# Shaping a minibinder for a cyanobacterial DUF1257 protein

An arginine stands just past the end of a helix in the target, a DUF1257 domain-containing protein from Cyanobacteriota. Its loop leads into a strand, and helix, loop and strand together form the site for a 66-residue minibinder.

Target sequence: MSHFSTLRTKITESEILKSSLRDLGINVKTEADVRGYNGQRVRADIVAVLDGEYDLGWSRNADGTFDLIADLWGVAKKHNQTELINSINQKYAVNKTLAEVKRPGLQNANVKLVVQK

Starting binder: ESEILERIMAIARAMMAGGQSNGTKIELEITLPDGETFRFVYDAEDKRIRIRGDDFEIDLDAVDEQ

Predicted complex (target, then binder):
Amino acid sequence: MSHFSTLRTKITESEILKSSLRDLGINVKTEADVRGYNGQRVRADIVAVLDGEYDLGWSRNADGTFDLIADLWGVAKKHNQTELINSINQKYAVNKTLAEVKRPGLQNANVKLVVQK
Amino acid sequence: ESEILERIMAIARAMMAGGQSNGTKIELEITLPDGETFRFVYDAEDKRIRIRGDDFEIDLDAVDEQ
Repeated sequence: MSHFSTLRTKITESEILKSSLRDLGINVKTEADVRGYNGQRVRADIVAVLDGEYDLGWSRNADGTFDLIADLWGVAKKHNQTELINSINQKYAVNKTLAEVKRPGLQNANVKLVVQK
Repeated sequence: ESEILERIMAIARAMMAGGQSNGTKIELEITLPDGETFRFVYDAEDKRIRIRGDDFEIDLDAVDEQ
């Protein structure tokens, strides 16, 4: 039995997810264990190494989207887990938007981006 | 030409990729080298994205229960 929850996401681009985590100052590991309750561990493709004893992980599904895998009760001990996950998802959307803008045809455009909460 | 529309829609989809965030607003303004300007406004609470160019305006809904 595991305290790990699995939540579907709309994330598809692993490199954009990793850069988004780094933009938020979060240490990233690949193909590593996600730390959970009572020393439990689950393997994930991408791991956000958080302060404390609990991590967030993401693993790609067959359909190309990532599932979020974490012991969210444990993460909540040191973090507002909802705000943290929302910040990651927002940064991902911003970075994916910028990547889309930089594709050939718009790469020389002047871009102004404003994000508000 | 439909290529610019495809790029506009791809950008709009990317802006929505974070899901329905509480209270989050994203504004994007793109100015091309020829001076043409595109403005995207996404408001997660309104579940709408507004796209405005020099000669057009598009207003899109995100539908929860599609």

Every structure and binding effect here is computed rather than measured.

That arginine is target Arg103. The binder's first helix lies along the target from Tyr92 to Leu106, while its first strand pairs, backbone to backbone, with target Asn110 through Gln116. Each mutant makes its swaps in the working design, the best binder so far.

## The paired strand and the helix face

Would swapping Ile30 to Met disrupt binding to the target?

Prediction: No, it enhances modelled binding. Ile30, in the binder's first strand, contacts target Val101. The longer, flexible Met also reaches target Leu106, Ala109 and Val111, probably filling this hydrophobic patch better. Met30 joins the working design.

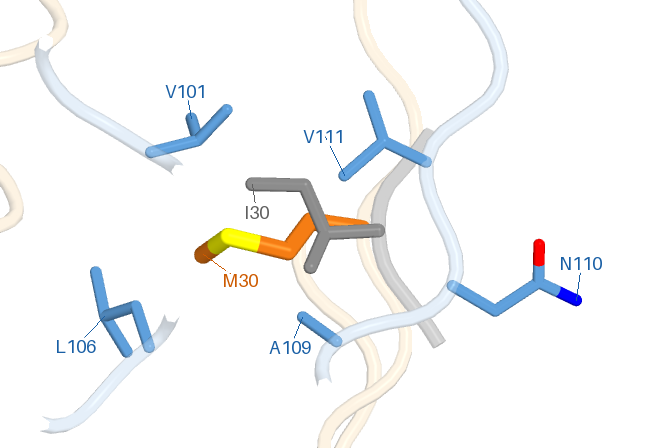
Ile30 to Met, with the old side chain gray, the new one orange, and target residues including Val101, Leu106, Ala109 and Val111 blue. In every panel, a dashed line is a polar contact in that particular model; a bond that most other predictions lack is treated as absent in the text.

Would one anticipate weaker binding from Met16 to Arg with Ala17 to Gly?

Prediction: Yes, far weaker binding is anticipated. In the binder's helix, Met16 grazes target Lys10 and Ala17 rests against target Tyr92. The mutant cannot be placed reliably. Arg might repel the lysine, or Gly might loosen the helix, but their effects cannot be separated.

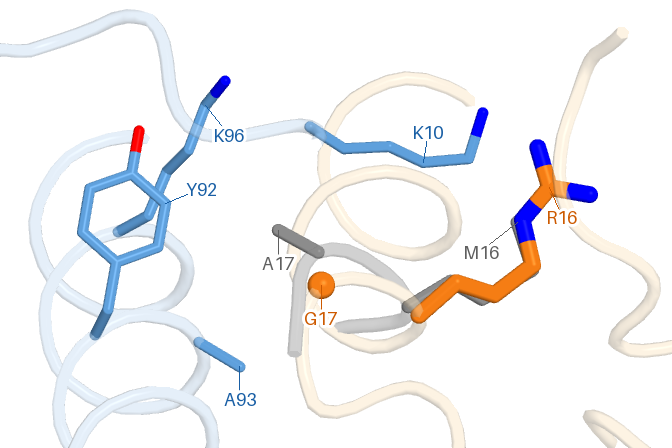
Met16 to Arg and Ala17 to Gly, with target Lys10, Tyr92, Ala93 and Lys96.

Does binding rise after swapping Ala14 to Val?

Prediction: No, computed binding falls sharply. Ala14 sits between the helices, against target Lys96 and Thr97. No dependable complex emerges with Val, whose branched side chain may be too bulky here.

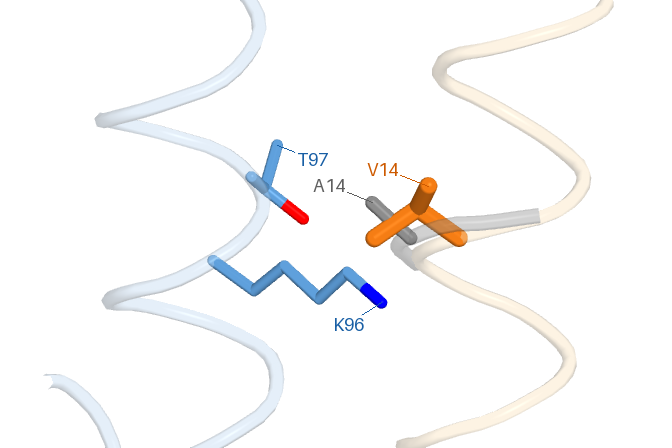
Ala14 to Val, beside target Lys96 and Thr97.

Would Ala10 to Lys with Thr31 to Leu disrupt binding?

Prediction: Yes, severe disruption is expected. The binder's helical Ala10 touches target Glu100, and its Thr31 shares a backbone hydrogen bond with target Asn110. Lys near Glu looks attractive, but may lack room, and Leu suits strands less well than Thr. With the mutant's placement uncertain, either swap could be responsible.

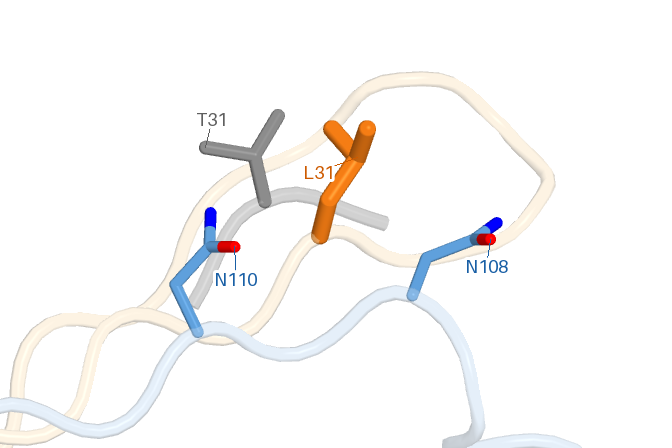
Thr31 to Leu, near target Asn108 and Asn110.

Should a mutant with Lys25 to Ile and Glu27 to Thr bind less well than the working design?

Prediction: No, one would anticipate better binding. These strand positions keep their backbone hydrogen bonds to target Gln116 and Val114, respectively. Binder Ile26 gains contact with target Leu113, while binder Leu28 loses target Val111. Ile and Thr branch at the beta carbon and favor extended backbones, so they may steady the strand. Both swaps are kept.

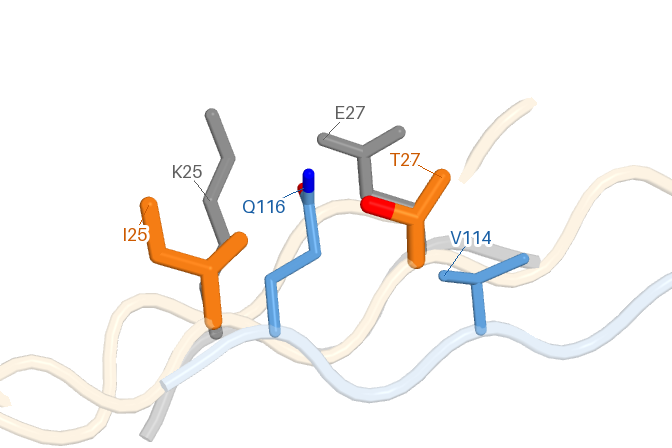
Lys25 to Ile and Glu27 to Thr, with target Val114 and Gln116.

Does Leu32 to Arg raise binding?

Prediction: No, predicted binding drops steeply. Leu32, at the end of the binder's strand, lightly brushes target Leu106 and Ala109. The mutant has no trustworthy bound arrangement, plausibly because a charge is costly among these nonpolar neighbors.

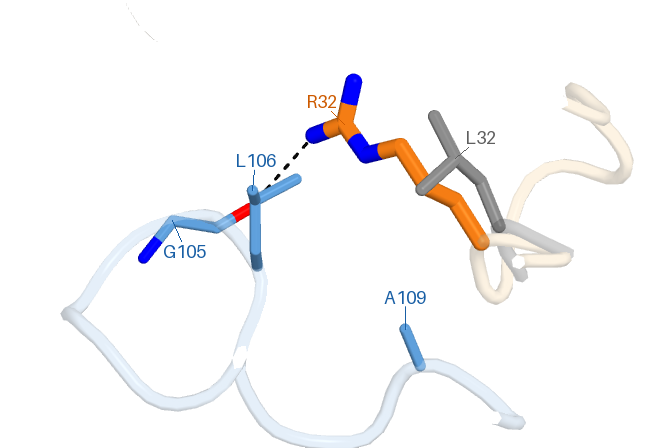
Leu32 to Arg, near target Gly105, Leu106 and Ala109.

Would Ile25 to Leu together with Leu28 to Phe disrupt binding?

Prediction: Yes, modelled binding is badly disrupted. Along the binder's strand, Ile25 pairs with the backbone of target Gln116 and Leu28 leans on target Leu113. The new contacts cannot be read with confidence. The ring may crowd the interface, or losing beta branching may unsettle the strand.

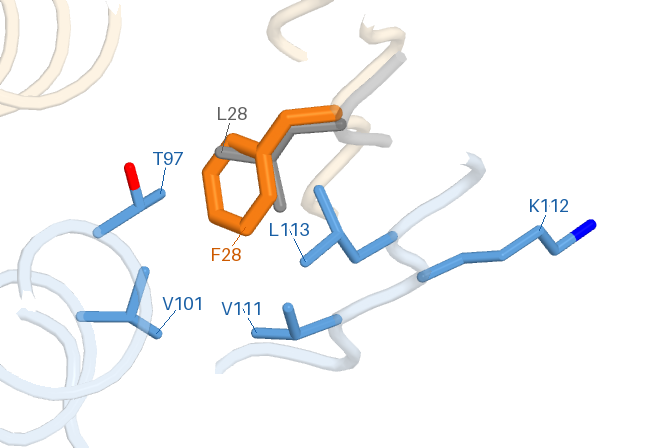
Leu28 to Phe, with target Thr97, Val101, Val111 and Leu113.

## The binder's loop and the adjoining helix

Would one expect the Thr24 to Ile mutant to bind less well?

Prediction: Yes, weaker binding is expected. Thr24, in the loop before the binder's strand, only skims target Gln90 and Val115 through Lys117. Ile makes fuller contact with target Gln90 and Lys117, but binder Ser21 loses target Asn86. A hydrophobic group may suit these largely polar surroundings poorly, and Thr24 stays.

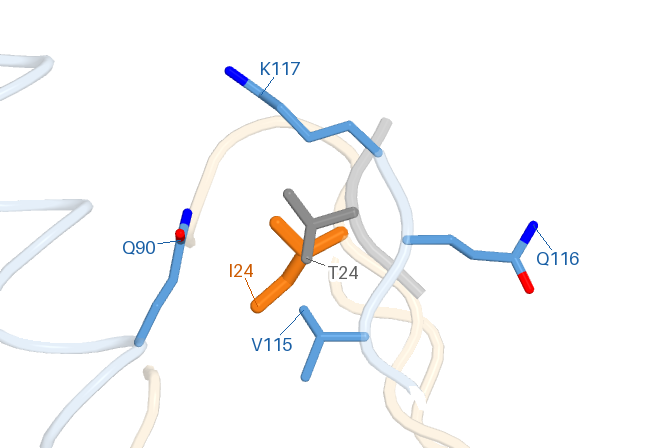
Thr24 to Ile, with target Gln90, Val115, Gln116 and Lys117.

Does binding rise after Met15 to Leu?

Prediction: No, it stays about flat in the model. Either residue at this helix position lies against target Thr97 and makes a backbone hydrogen bond to it, so the two appear interchangeable. The working design keeps Met15.

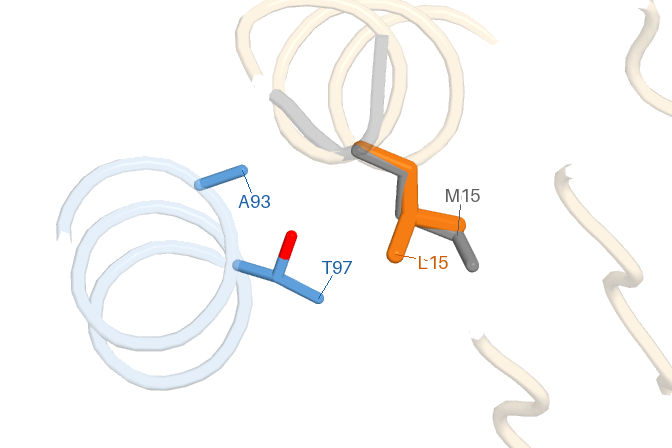
Met15 to Leu, beside target Ala93 and Thr97.

Would swapping Ala14 to Met disrupt binding?

Prediction: Yes, a large loss is predicted. The fit of Ala14 against target Lys96 and Thr97 gives way to an uncertain complex. Unlike Val, Met is comfortable in helices, so excess size is the likelier explanation for both results.

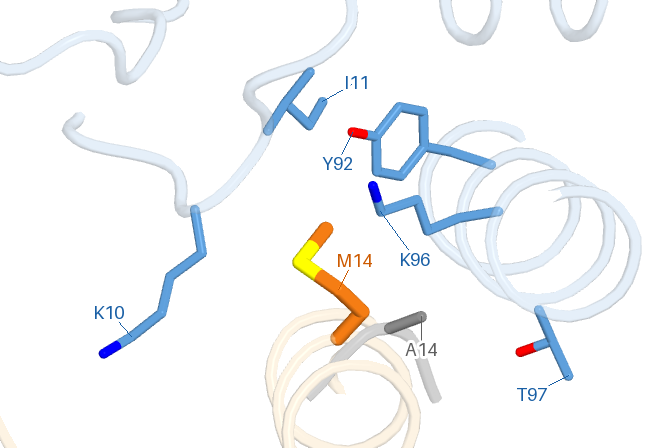
Ala14 to Met, with target Lys10, Ile11, Tyr92, Lys96 and Thr97.

## Around target Glu100 and Arg103

Would one anticipate weaker binding from Arg7 to Gln with Ala17 to Glu?

Prediction: Yes, much weaker binding is anticipated. Arg7, in the binder's helix, forms a salt bridge with target Glu100 and hydrogen bonds to the backbone of target Glu100, Arg103 and Pro104. The mutant finds no convincing position. Gln cannot form that bridge, and Glu may fit poorly where Ala17 meets target Tyr92; either could matter.

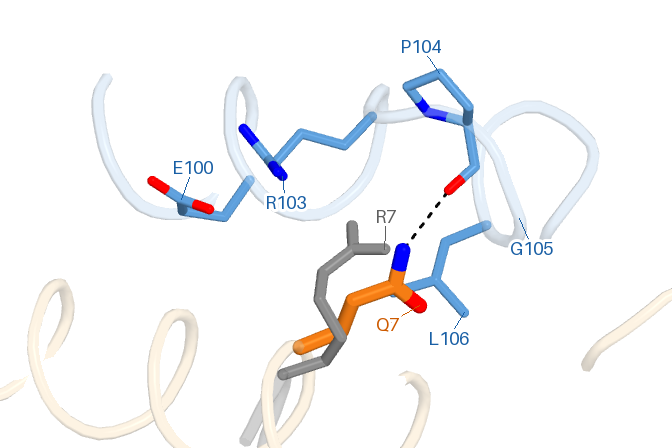
Arg7 to Gln, with target Glu100, Arg103, Pro104 and Leu106.

Does binding rise when Arg7 to Gln accompanies Thr27 to Ile?

Prediction: No, computed binding falls a long way. Gln7 retains the hydrogen bond to target Pro104 and contact with target Leu106, but loses the salt bridge and the other backbone bonds. Ile27 preserves strand pairing with target Val114, while binder Ser21 leaves target Asn86. The contacts point toward position 7, though this mutant does not isolate it.

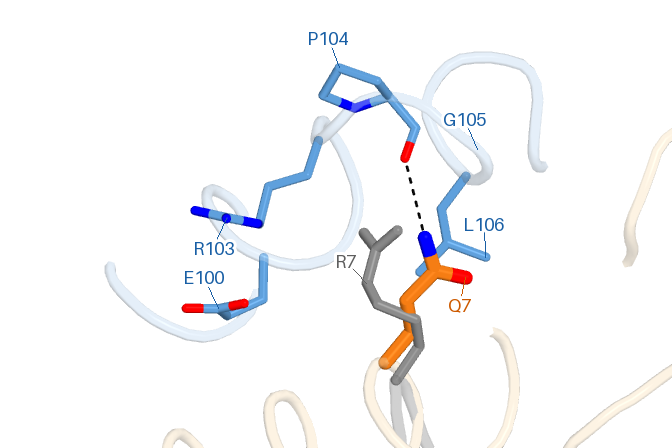
Arg7 to Gln, beside target Glu100 and Arg103 through Leu106.

Would Arg7 to Lys disrupt binding?

Prediction: Yes, predicted binding suffers greatly. Lys bonds to the backbone of target Pro104 and touches target Gly105 and Leu106, but misses the bridge to target Glu100 and Arg's other hydrogen bonds. Positive charge alone apparently cannot replace the broad guanidinium group.

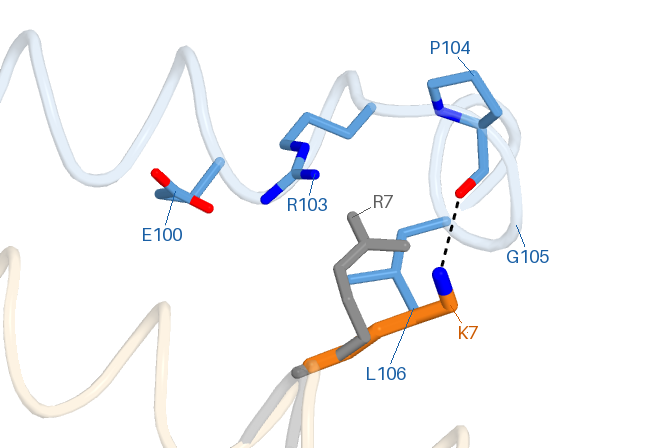
Arg7 to Lys, with target Glu100, Pro104, Gly105 and Leu106.

Should Arg7 to Asp with Lys47 to Gln bind less well than the working design?

Prediction: No, better binding is anticipated. Arg7 bridges to target Glu100 but sits near the like charge of target Arg103, whereas Asp7 forms a salt bridge with Arg103 itself. In the binder's third strand, Lys47 lies close to target Lys10; Gln removes that likely repulsion and makes no lasting contact. Binder Ala10 gains target Arg103 and binder Ile11 gains target Leu106, although binder Met15 loses its hydrogen bond. Better charge matching at either site could explain the gain, and both swaps are kept.

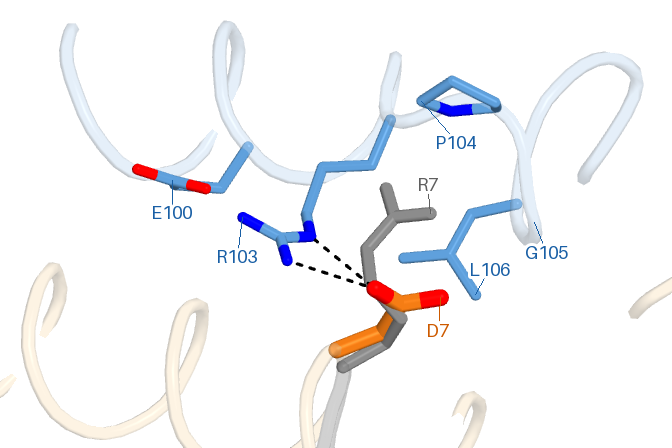
Arg7 to Asp, with target Glu100, Arg103 and Leu106.

Does binding rise after Ile11 to Val?

Prediction: No, it is expected to stay roughly level. The shorter helix residue still touches target Glu100 and Val101 but no longer reaches target Leu106. Gains elsewhere, including binder Leu32 against target Ala109, may compensate. Ile11 stays.

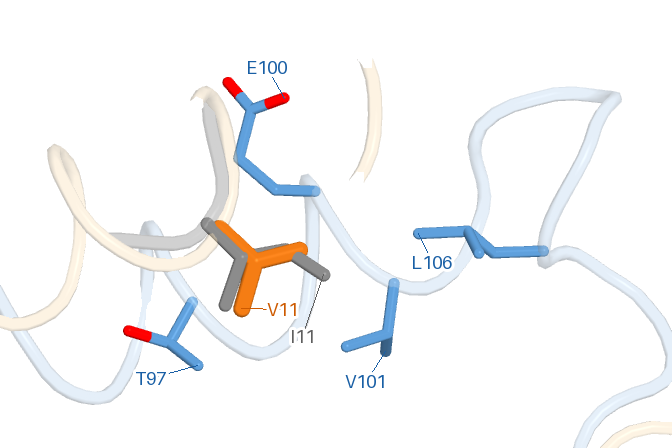
Ile11 to Val, with target Thr97, Glu100, Val101 and Leu106.

Would Asp7 to Arg with Ile26 to Leu disrupt binding?

Prediction: No, modelled binding looks undisturbed. Arg7 trades the bridge to target Arg103 for its earlier bonds around target Glu100. In the strand, Leu26 keeps target Val115 but loses target Leu113. Unless the swaps offset each other, Arg and Asp serve similarly, which hints that Gln47 contributes to the earlier gain. Neither swap is adopted.

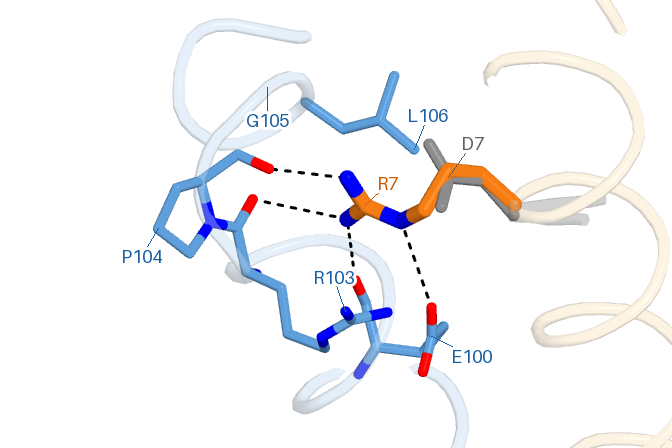
Asp7 to Arg, with target Glu100, Arg103, Pro104 and Leu106.

## The whole interface

The best design carries Arg7 to Asp, Lys25 to Ile, Glu27 to Thr, Ile30 to Met and Lys47 to Gln. Its interface is modelled confidently, and it is predicted to bind far better than the starting binder.

Final binder: ESEILEDIMAIARAMMAGGQSNGTIITLEMTLPDGETFRFVYDAEDQRIRIRGDDFEIDLDAVDEQ

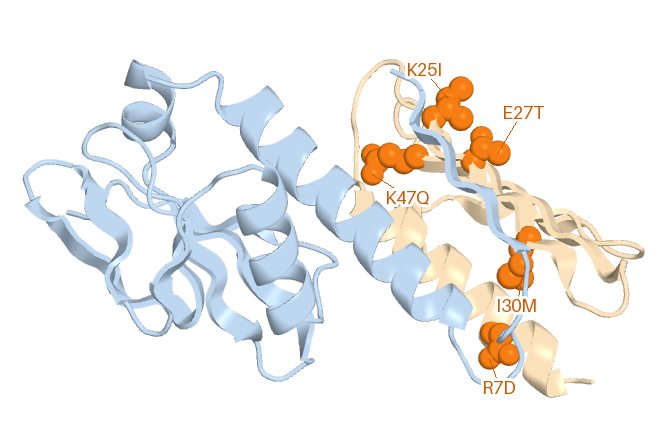
The final complex, with the target pale blue, the binder pale orange and side chains that differ from the start as orange spheres.

The predictions favor a binder strand paired with target Asn110 through Gln116, with Met30 reaching into the hydrophobic patch and nonpolar side chains at binder positions 26, 28 and 32. Beta-branched residues at 25 and 27 are favored as a pair. On the binder's helix, they favor Ala at 14, medium hydrophobic residues at 11 and 15, and a salt bridge from position 7, either Asp to target Arg103 or Arg to target Glu100. Ala at binder positions 10 and 17 and a neutral residue at 47 look sensible, though that evidence comes from combined swaps. The predictions argue against bulk at 14, Arg at 32, Ile at 24, and Lys or probably Gln at 7.